Scientist: What part of the target's surface does the binder cover?

Colleague: It covers a patch of strands and loops, with exposed hydrophobic side chains and backbone in the middle and charged residues along the rim. The target is large ribosomal subunit protein bL27 from Caldanaerobacter subterraneus subsp. tengcongensis. All structures and effects on binding here come from a prediction model, not from measurement.

Scientist: The target sequence is: AHKKGVGSSRNGRDSESKRLGVKRSDGQFVLAGNILVRQRGTKIHPGANVGIGKDDTLFALIDGYVVFERKGRDKKQVSVYPERKVAQS

The starting design, an 86-residue helical minibinder, is: GKSADERFAENFRQAMANEAKKIGDEALFRAFLQRQARSLANFIAEVEEKLKDPGLDKDEREDSEETLSILKIMHDIIMALLKAMQ

Predicted starting complex, target first:
Amino acid sequence: AHKKGVGSSRNGRDSESKRLGVKRSDGQFVLAGNILVRQRGTKIHPGANVGIGKDDTLFALIDGYVVFERKGRDKKQVSVYPERKVAQS
Amino acid sequence: GKSADERFAENFRQAMANEAKKIGDEALFRAFLQRQARSLANFIAEVEEKLKDPGLDKDEREDSEETLSILKIMHDIIMALLKAMQ
Repeated sequence: AHKKGVGSSRNGRDSESKRLGVKRSDGQFVLAGNILVRQRGTKIHPGANVGIGKDDTLFALIDGYVVFERKGRDKKQVSVYPERKVAQS
Repeated sequence: GKSADERFAENFRQAMANEAKKIGDEALFRAFLQRQARSLANFIAEVEEKLKDPGLDKDEREDSEETLSILKIMHDIIMALLKAMQ
């Protein structure tokens, strides 16, 4: 027996694990249905006009501009607004 | 409980109800829905064409399949809303 499956799975799983991460930049225009964030767990929360899928993937619900926001002290959320807004602190 | 698709559909219906309230005017909301229906249909066609490529990367194929699933849910909801407004 060999451990290639475990090692390859970890190596392949990490590099093939749906390419986790933020897929869209702050201020980017997106279409309804675009994937915004692929994640495991809700590290980034769905804000305005953002829906959550079965793997905690975040999707735009309308066409608009992506805005990453703080949610309280420790949390982040992503929203989509139909018109570009001035960045807020 | 509810499936993930059913939860997403409910979230999308709520987003459309919110747009209707924000827009207010029925004719303008209908025009918004018509524009969204065309955009979704074009996007669905694009993704379906992409998925015909046997060389498509495995991760990209998974992303595209998930996107197609939610696009069809959204499109069906938009078309139902448009029909109800006739």

Each mutant is compared with its parent, the best design so far. What does D59K/E66W/I70L, in helix 3, do?

Colleague: It is expected to be a far weaker binder. In the parent, D59 and E66 form salt bridges with target R19 and R38 respectively, and I70 rests on target G33 and F59. The mutant cannot be placed reliably. Removing acids that face arginines may contribute, but no substitution is isolated.

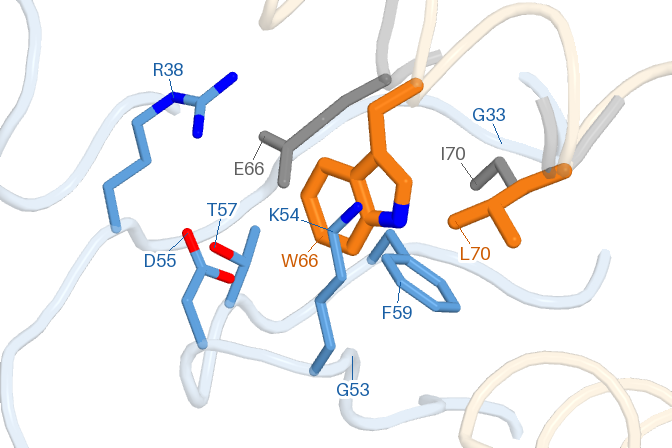
E66W and I70L are shown near target G33, R38 and F59, with old side chains gray, new ones orange and target residues blue. Each close-up shows one of several predicted models, with close polar atoms joined by dashes; a bond that most other predictions lack is treated as absent in the text.

Scientist: What about E62Q/E66Y, on the same helix?

Colleague: That pair is expected to reduce affinity. Position 62 goes from no steady contact to grazing target R19. Y66 lies against target K54 and F59 and hydrogen-bonds to the K54 backbone, which may not repay the lost salt bridge to target R38.

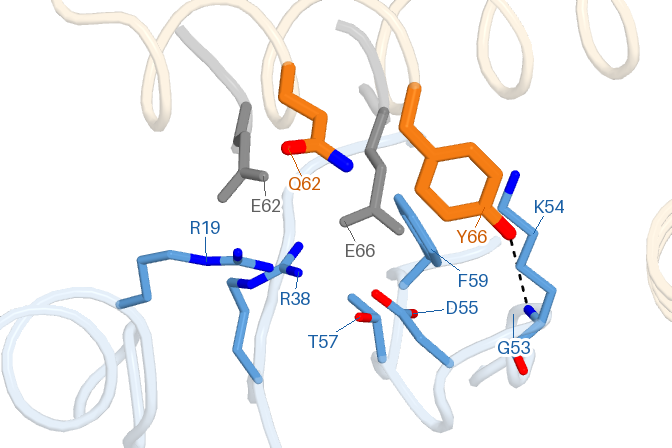
E66Y and E62Q are shown with target R19, R38, K54 and F59.

Scientist: And A4V, early in helix 1?

Colleague: It is inferior by the score. Valine touches target K54 as alanine does, but binder F8 loses target F59, and binder D63 loses target I35 and R38. The branched side chain may nudge the binder out of position.

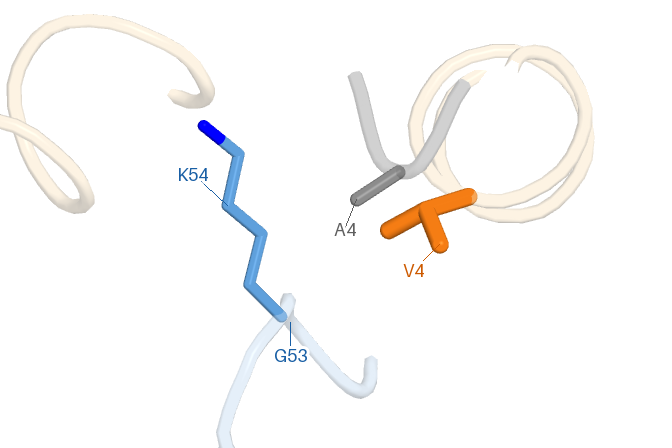
A4V is shown beside target G53 and K54.

Scientist: How does F12A/T67H, in helices 1 and 3, fare?

Colleague: It is expected to be a stronger binder and becomes the parent. T67 only brushes target G33 and I35, whereas histidine hydrogen-bonds to the G33 backbone and lays its ring against target I35 and F59. A12 gives up most of the phenylalanine's contact with target L61. Histidine seems the likelier contributor, though the two change together.

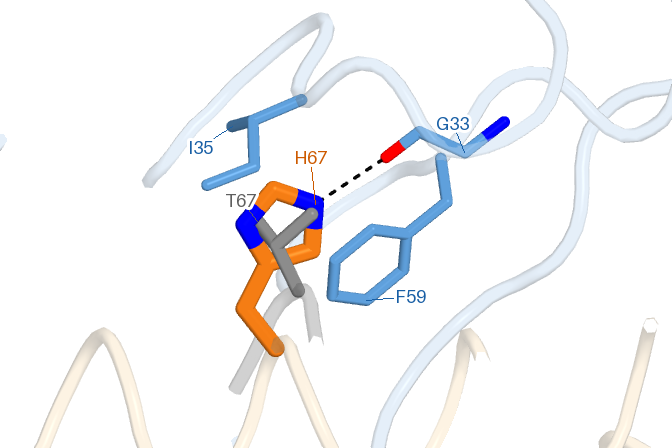
T67H is shown with target G33, I35 and F59.

Scientist: What does Q36K do in helix 2?

Colleague: Predicted affinity is about unchanged, so the parent stays. A hydrogen bond to the backbone of target D63 gives way to a salt bridge with that residue, apparently an even trade.

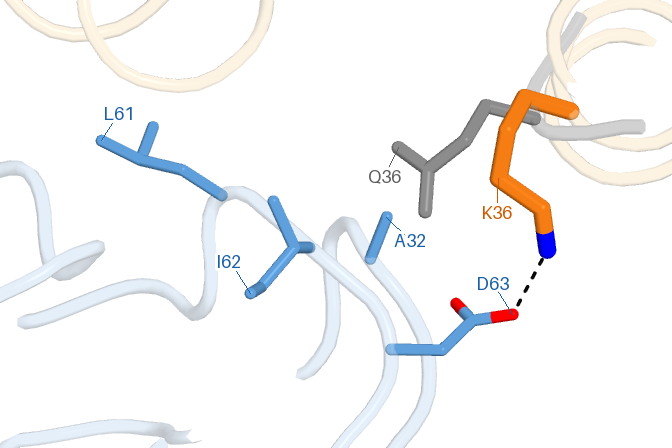
Q36K is shown near target A32, L61, I62 and D63.

Scientist: And A4V/A12F/D63W?

Colleague: It is level by the score and is not kept. V4 adds contact with target G53, and F12 regains target L61. Binder D63 has salt bridges to target R19 and R38, while tryptophan lies against both arginines and target L20. Added packing may offset the lost charge pairing.

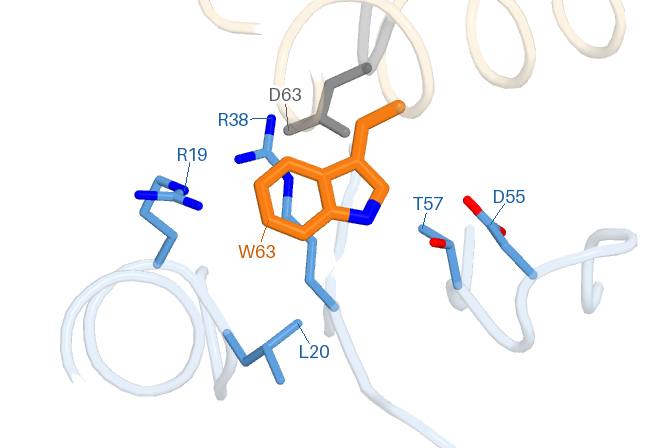
D63W is shown with target R19, L20 and R38.

Scientist: What if A12F comes with a helix 2 substitution, as A12F/L40W?

Colleague: That is expected to hurt greatly. The parent's A12 and L40 only skim target L61 and A32 respectively, and the mutant has no dependable placement. Since F12 is tolerated in other designs, the bulky tryptophan is the likelier cause.

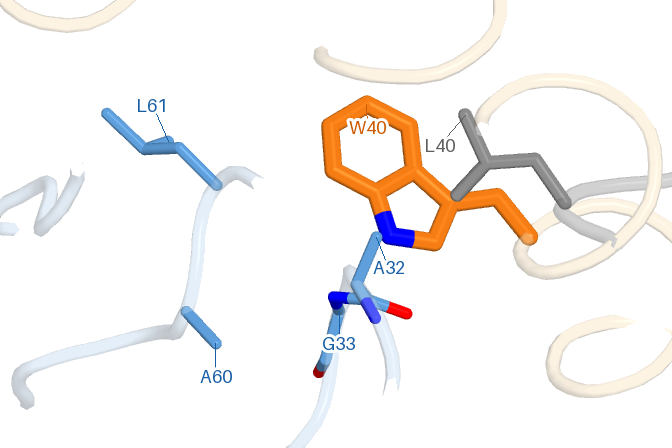
L40W is shown near target A32, G33, A60 and L61.

Scientist: What happens with H67S alone?

Colleague: It is far inferior by the score. Serine loses the hydrogen bond to target G33 and hardly reaches target I35 and F59, while binder F8, A15 and E19 also lose contacts. This isolates the value of histidine, probably because its ring fills space that serine leaves empty.

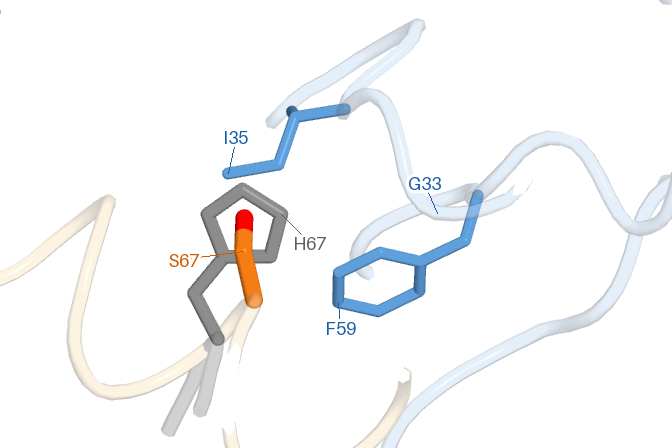
H67S is shown with target G33, I35 and F59.

Scientist: And Q14E/D63L/H75Y, across helices 1 and 3?

Colleague: It is expected neither to help nor to hurt, and the parent stands. Positions 14 and 75 make no lasting target contact before or after. L63 exchanges the salt bridges for packing against target I35 and R38, again suggesting that nonpolar contact can serve here.

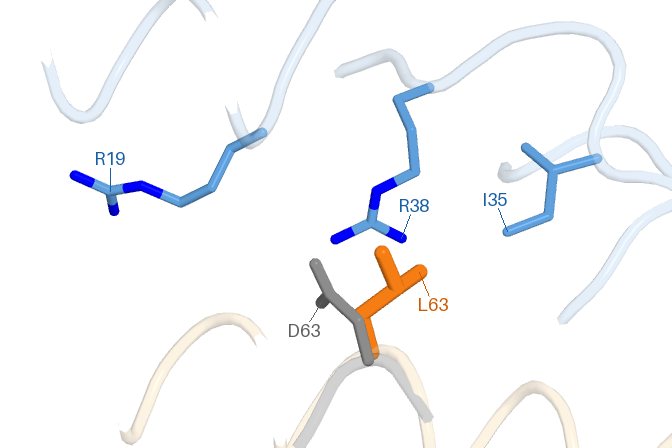
D63L is shown with target R19, I35 and R38.

Scientist: What about I70V, in helix 3?

Colleague: It is expected to enhance affinity slightly and is carried forward. Valine, one carbon smaller, keeps the contact with target F59, while binder Q36 loses its hydrogen bond to target D63. The contacts do not explain the gain.

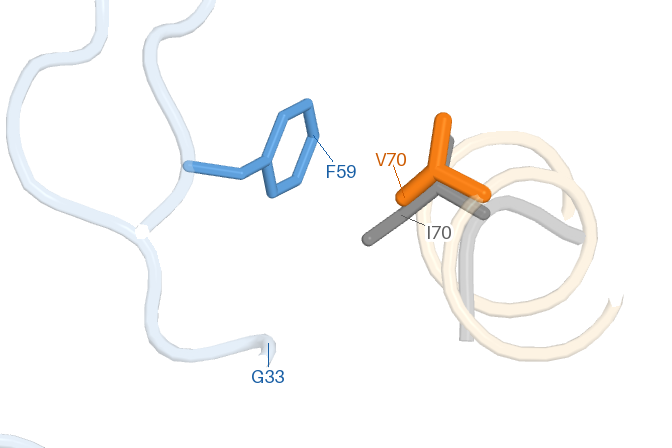
I70V is shown beside target G33 and F59.

Scientist: How does F8Y/Q36Y/H67S, with a substitution in each helix, compare?

Colleague: This mutant is expected to be a much weaker binder. In the parent, F8 nestles among target G51, I52, F59 and L61, Q36 meets target A32, and H67 bonds to target G33. No trustworthy pose emerges for the mutant. H67S could account for the drop, so neither tyrosine can be judged separately.

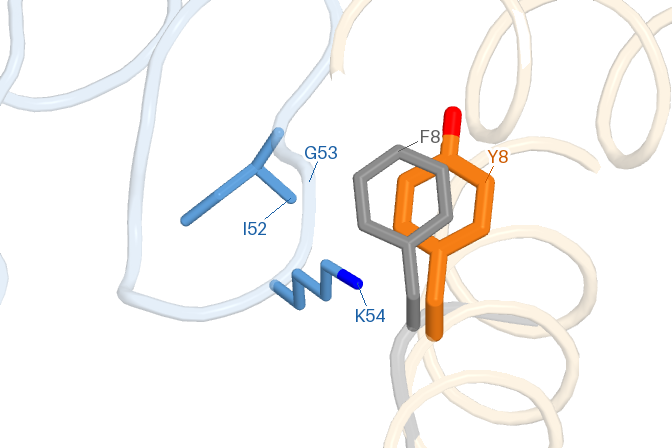
F8Y is shown near target I52, G53 and K54, with the old binder laid onto the new pose.

Scientist: And L40Y by itself?

Colleague: It is expected to hurt. Leucine touches target A32, and tyrosine extends to target G33 and L61, hydrogen-bonding to the backbone of target A60 and L61. However, binder F8, A15 and E19 lose target F59, L61 and I62 respectively. A large ring here may gain its contacts at the expense of helix 1, which would also fit the tryptophan mutant.

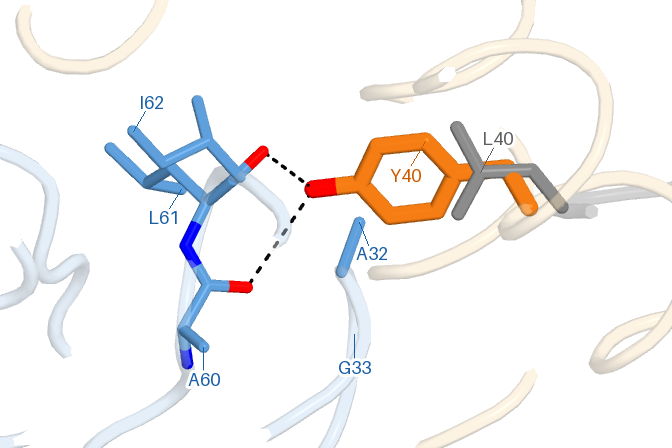
L40Y is shown with target A32, G33, A60 and L61.

Scientist: What does H67Y do?

Colleague: By the score it is about equal, so histidine stays. Tyrosine makes the same hydrogen bond to the target G33 backbone and also covers target I35 and F59. The site seems to suit a ring that can donate a hydrogen bond.

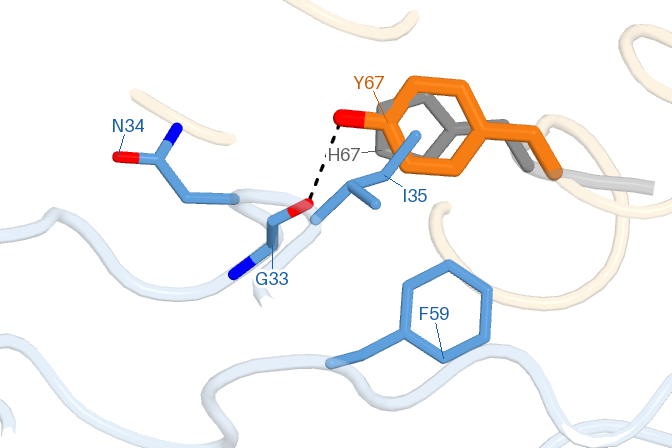
H67Y is shown with target G33, N34, I35 and F59.

Scientist: And N11R/E66N, in helices 1 and 3?

Colleague: Little change in affinity is expected, and it is not adopted. N11 just grazes target L61, whereas arginine reaches target P46 and hydrogen-bonds to the backbone of target P46, G47 and V50. N66 removes a negative charge near target D55 and only brushes target K54. Both look favorable, so the contacts leave the tie unexplained.

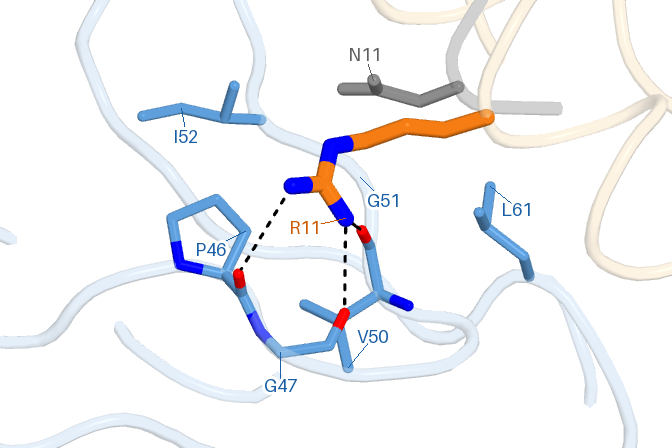
N11R is shown with target P46, G47, V50 and L61.

Scientist: What about A4Q?

Colleague: It is expected to reduce affinity. Glutamine keeps alanine's contact with target K54, but binder K2 comes near that like-charged lysine, and binder L40 loses target A32. As with valine alone, extra bulk seems to carry a cost, though accompanying substitutions may mask it.

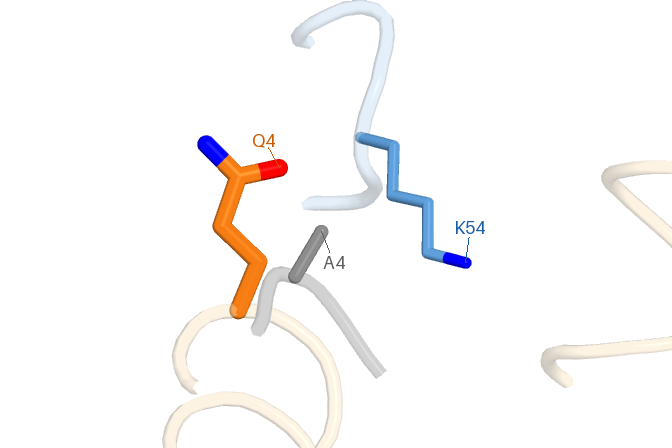
A4Q is shown beside target K54.

Scientist: How does Q36Y/D63R fare?

Colleague: It is markedly inferior by the score. Y36 keeps target A32 and adds target L61 and I62, with a hydrogen bond to the L61 backbone. R63 puts a positive charge beside target R19 and R38, where aspartate forms salt bridges. Repulsion is a plausible cause, but Y36 appears only in mutants that fare badly and may share the blame.

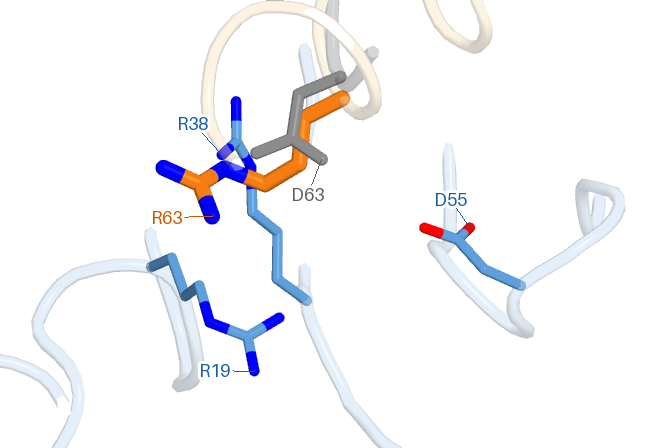
D63R is shown with target R19, R38 and D55.

Scientist: And N11R/F32Y/F43Q, in helices 1 and 2?

Colleague: It is slightly superior by the score and becomes the parent. R11 again reaches target P46 and bonds to the backbone of target G47 and V50. Either ring at position 32 only skims target I62. F43 rests on target G33, while glutamine hydrogen-bonds to target N34 and the target A32 backbone. An amide may suit that loop's exposed polar groups, but the credit belongs to the set.

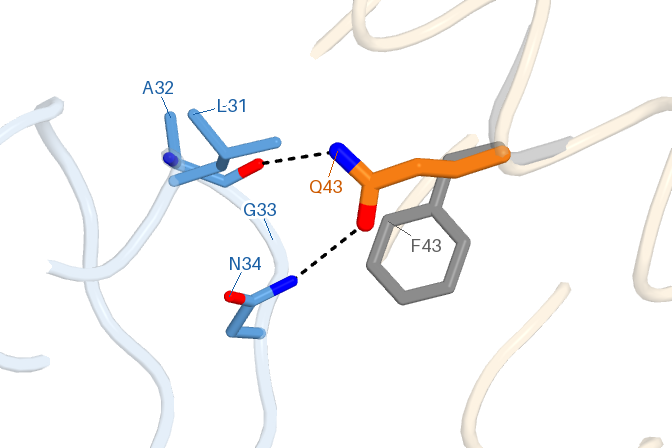
F43Q is shown with target L31, A32, G33 and N34.

Scientist: What does A15H/H67K, in helices 1 and 3, do?

Colleague: It is expected to reduce affinity sharply. H15 keeps alanine's contact with target L61 and adds target I62 and a hydrogen bond to target N49. K67 still touches target G33 but loses the hydrogen bond and the packing against target I35 and F59, and the binder shifts. Losing the ring fits the serine result, although H15 may contribute.

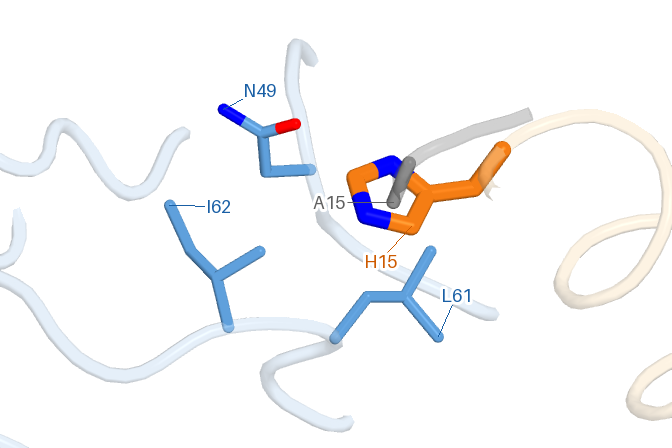
A15H is shown with target N49, L61 and I62.

Scientist: Which design ranks highest overall?

Colleague: The one carrying N11R/F12A/F32Y/F43Q/T67H/I70V. It has a confidently predicted interface and is expected to be a far stronger binder than the start. Its sequence is: GKSADERFAERARQAMANEAKKIGDEALFRAYLQRQARSLANQIAEVEEKLKDPGLDKDEREDSEEHLSVLKIMHDIIMALLKAMQ

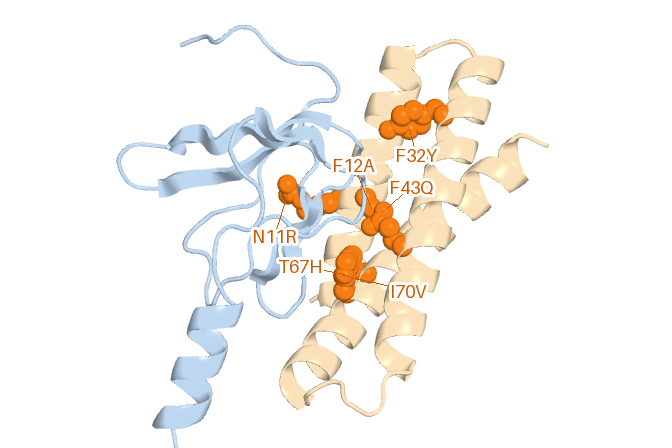
The final complex is shown with the target pale blue, the binder pale orange and side chains that differ from the start as orange spheres.

Scientist: So what does this target want from a binder?

Colleague: Most clearly, the predictions favor a hydrogen-bonding ring, histidine or tyrosine, at binder position 67, against target G33, I35 and F59. Around it, the binder's nonpolar F8, A15, V70 and M74 cover the patch around target F59 and L61. Binder R11 and Q43 add hydrogen bonds to the target backbone, with a slight predicted benefit in combination with Y32. Facing the target's arginines, binder position 63 suits aspartate and tolerates leucine or tryptophan in the combinations seen.

The predictions disfavor serine at binder position 67, enlarging A4, and large rings at 40. Lysine at 67, positive charges at 59 or 63, and aromatics at 66 also look unfavorable, though that evidence comes only from combined substitutions. New contacts alone are a poor guide, especially when helix 1 loses its hold on the hydrophobic patch as they form.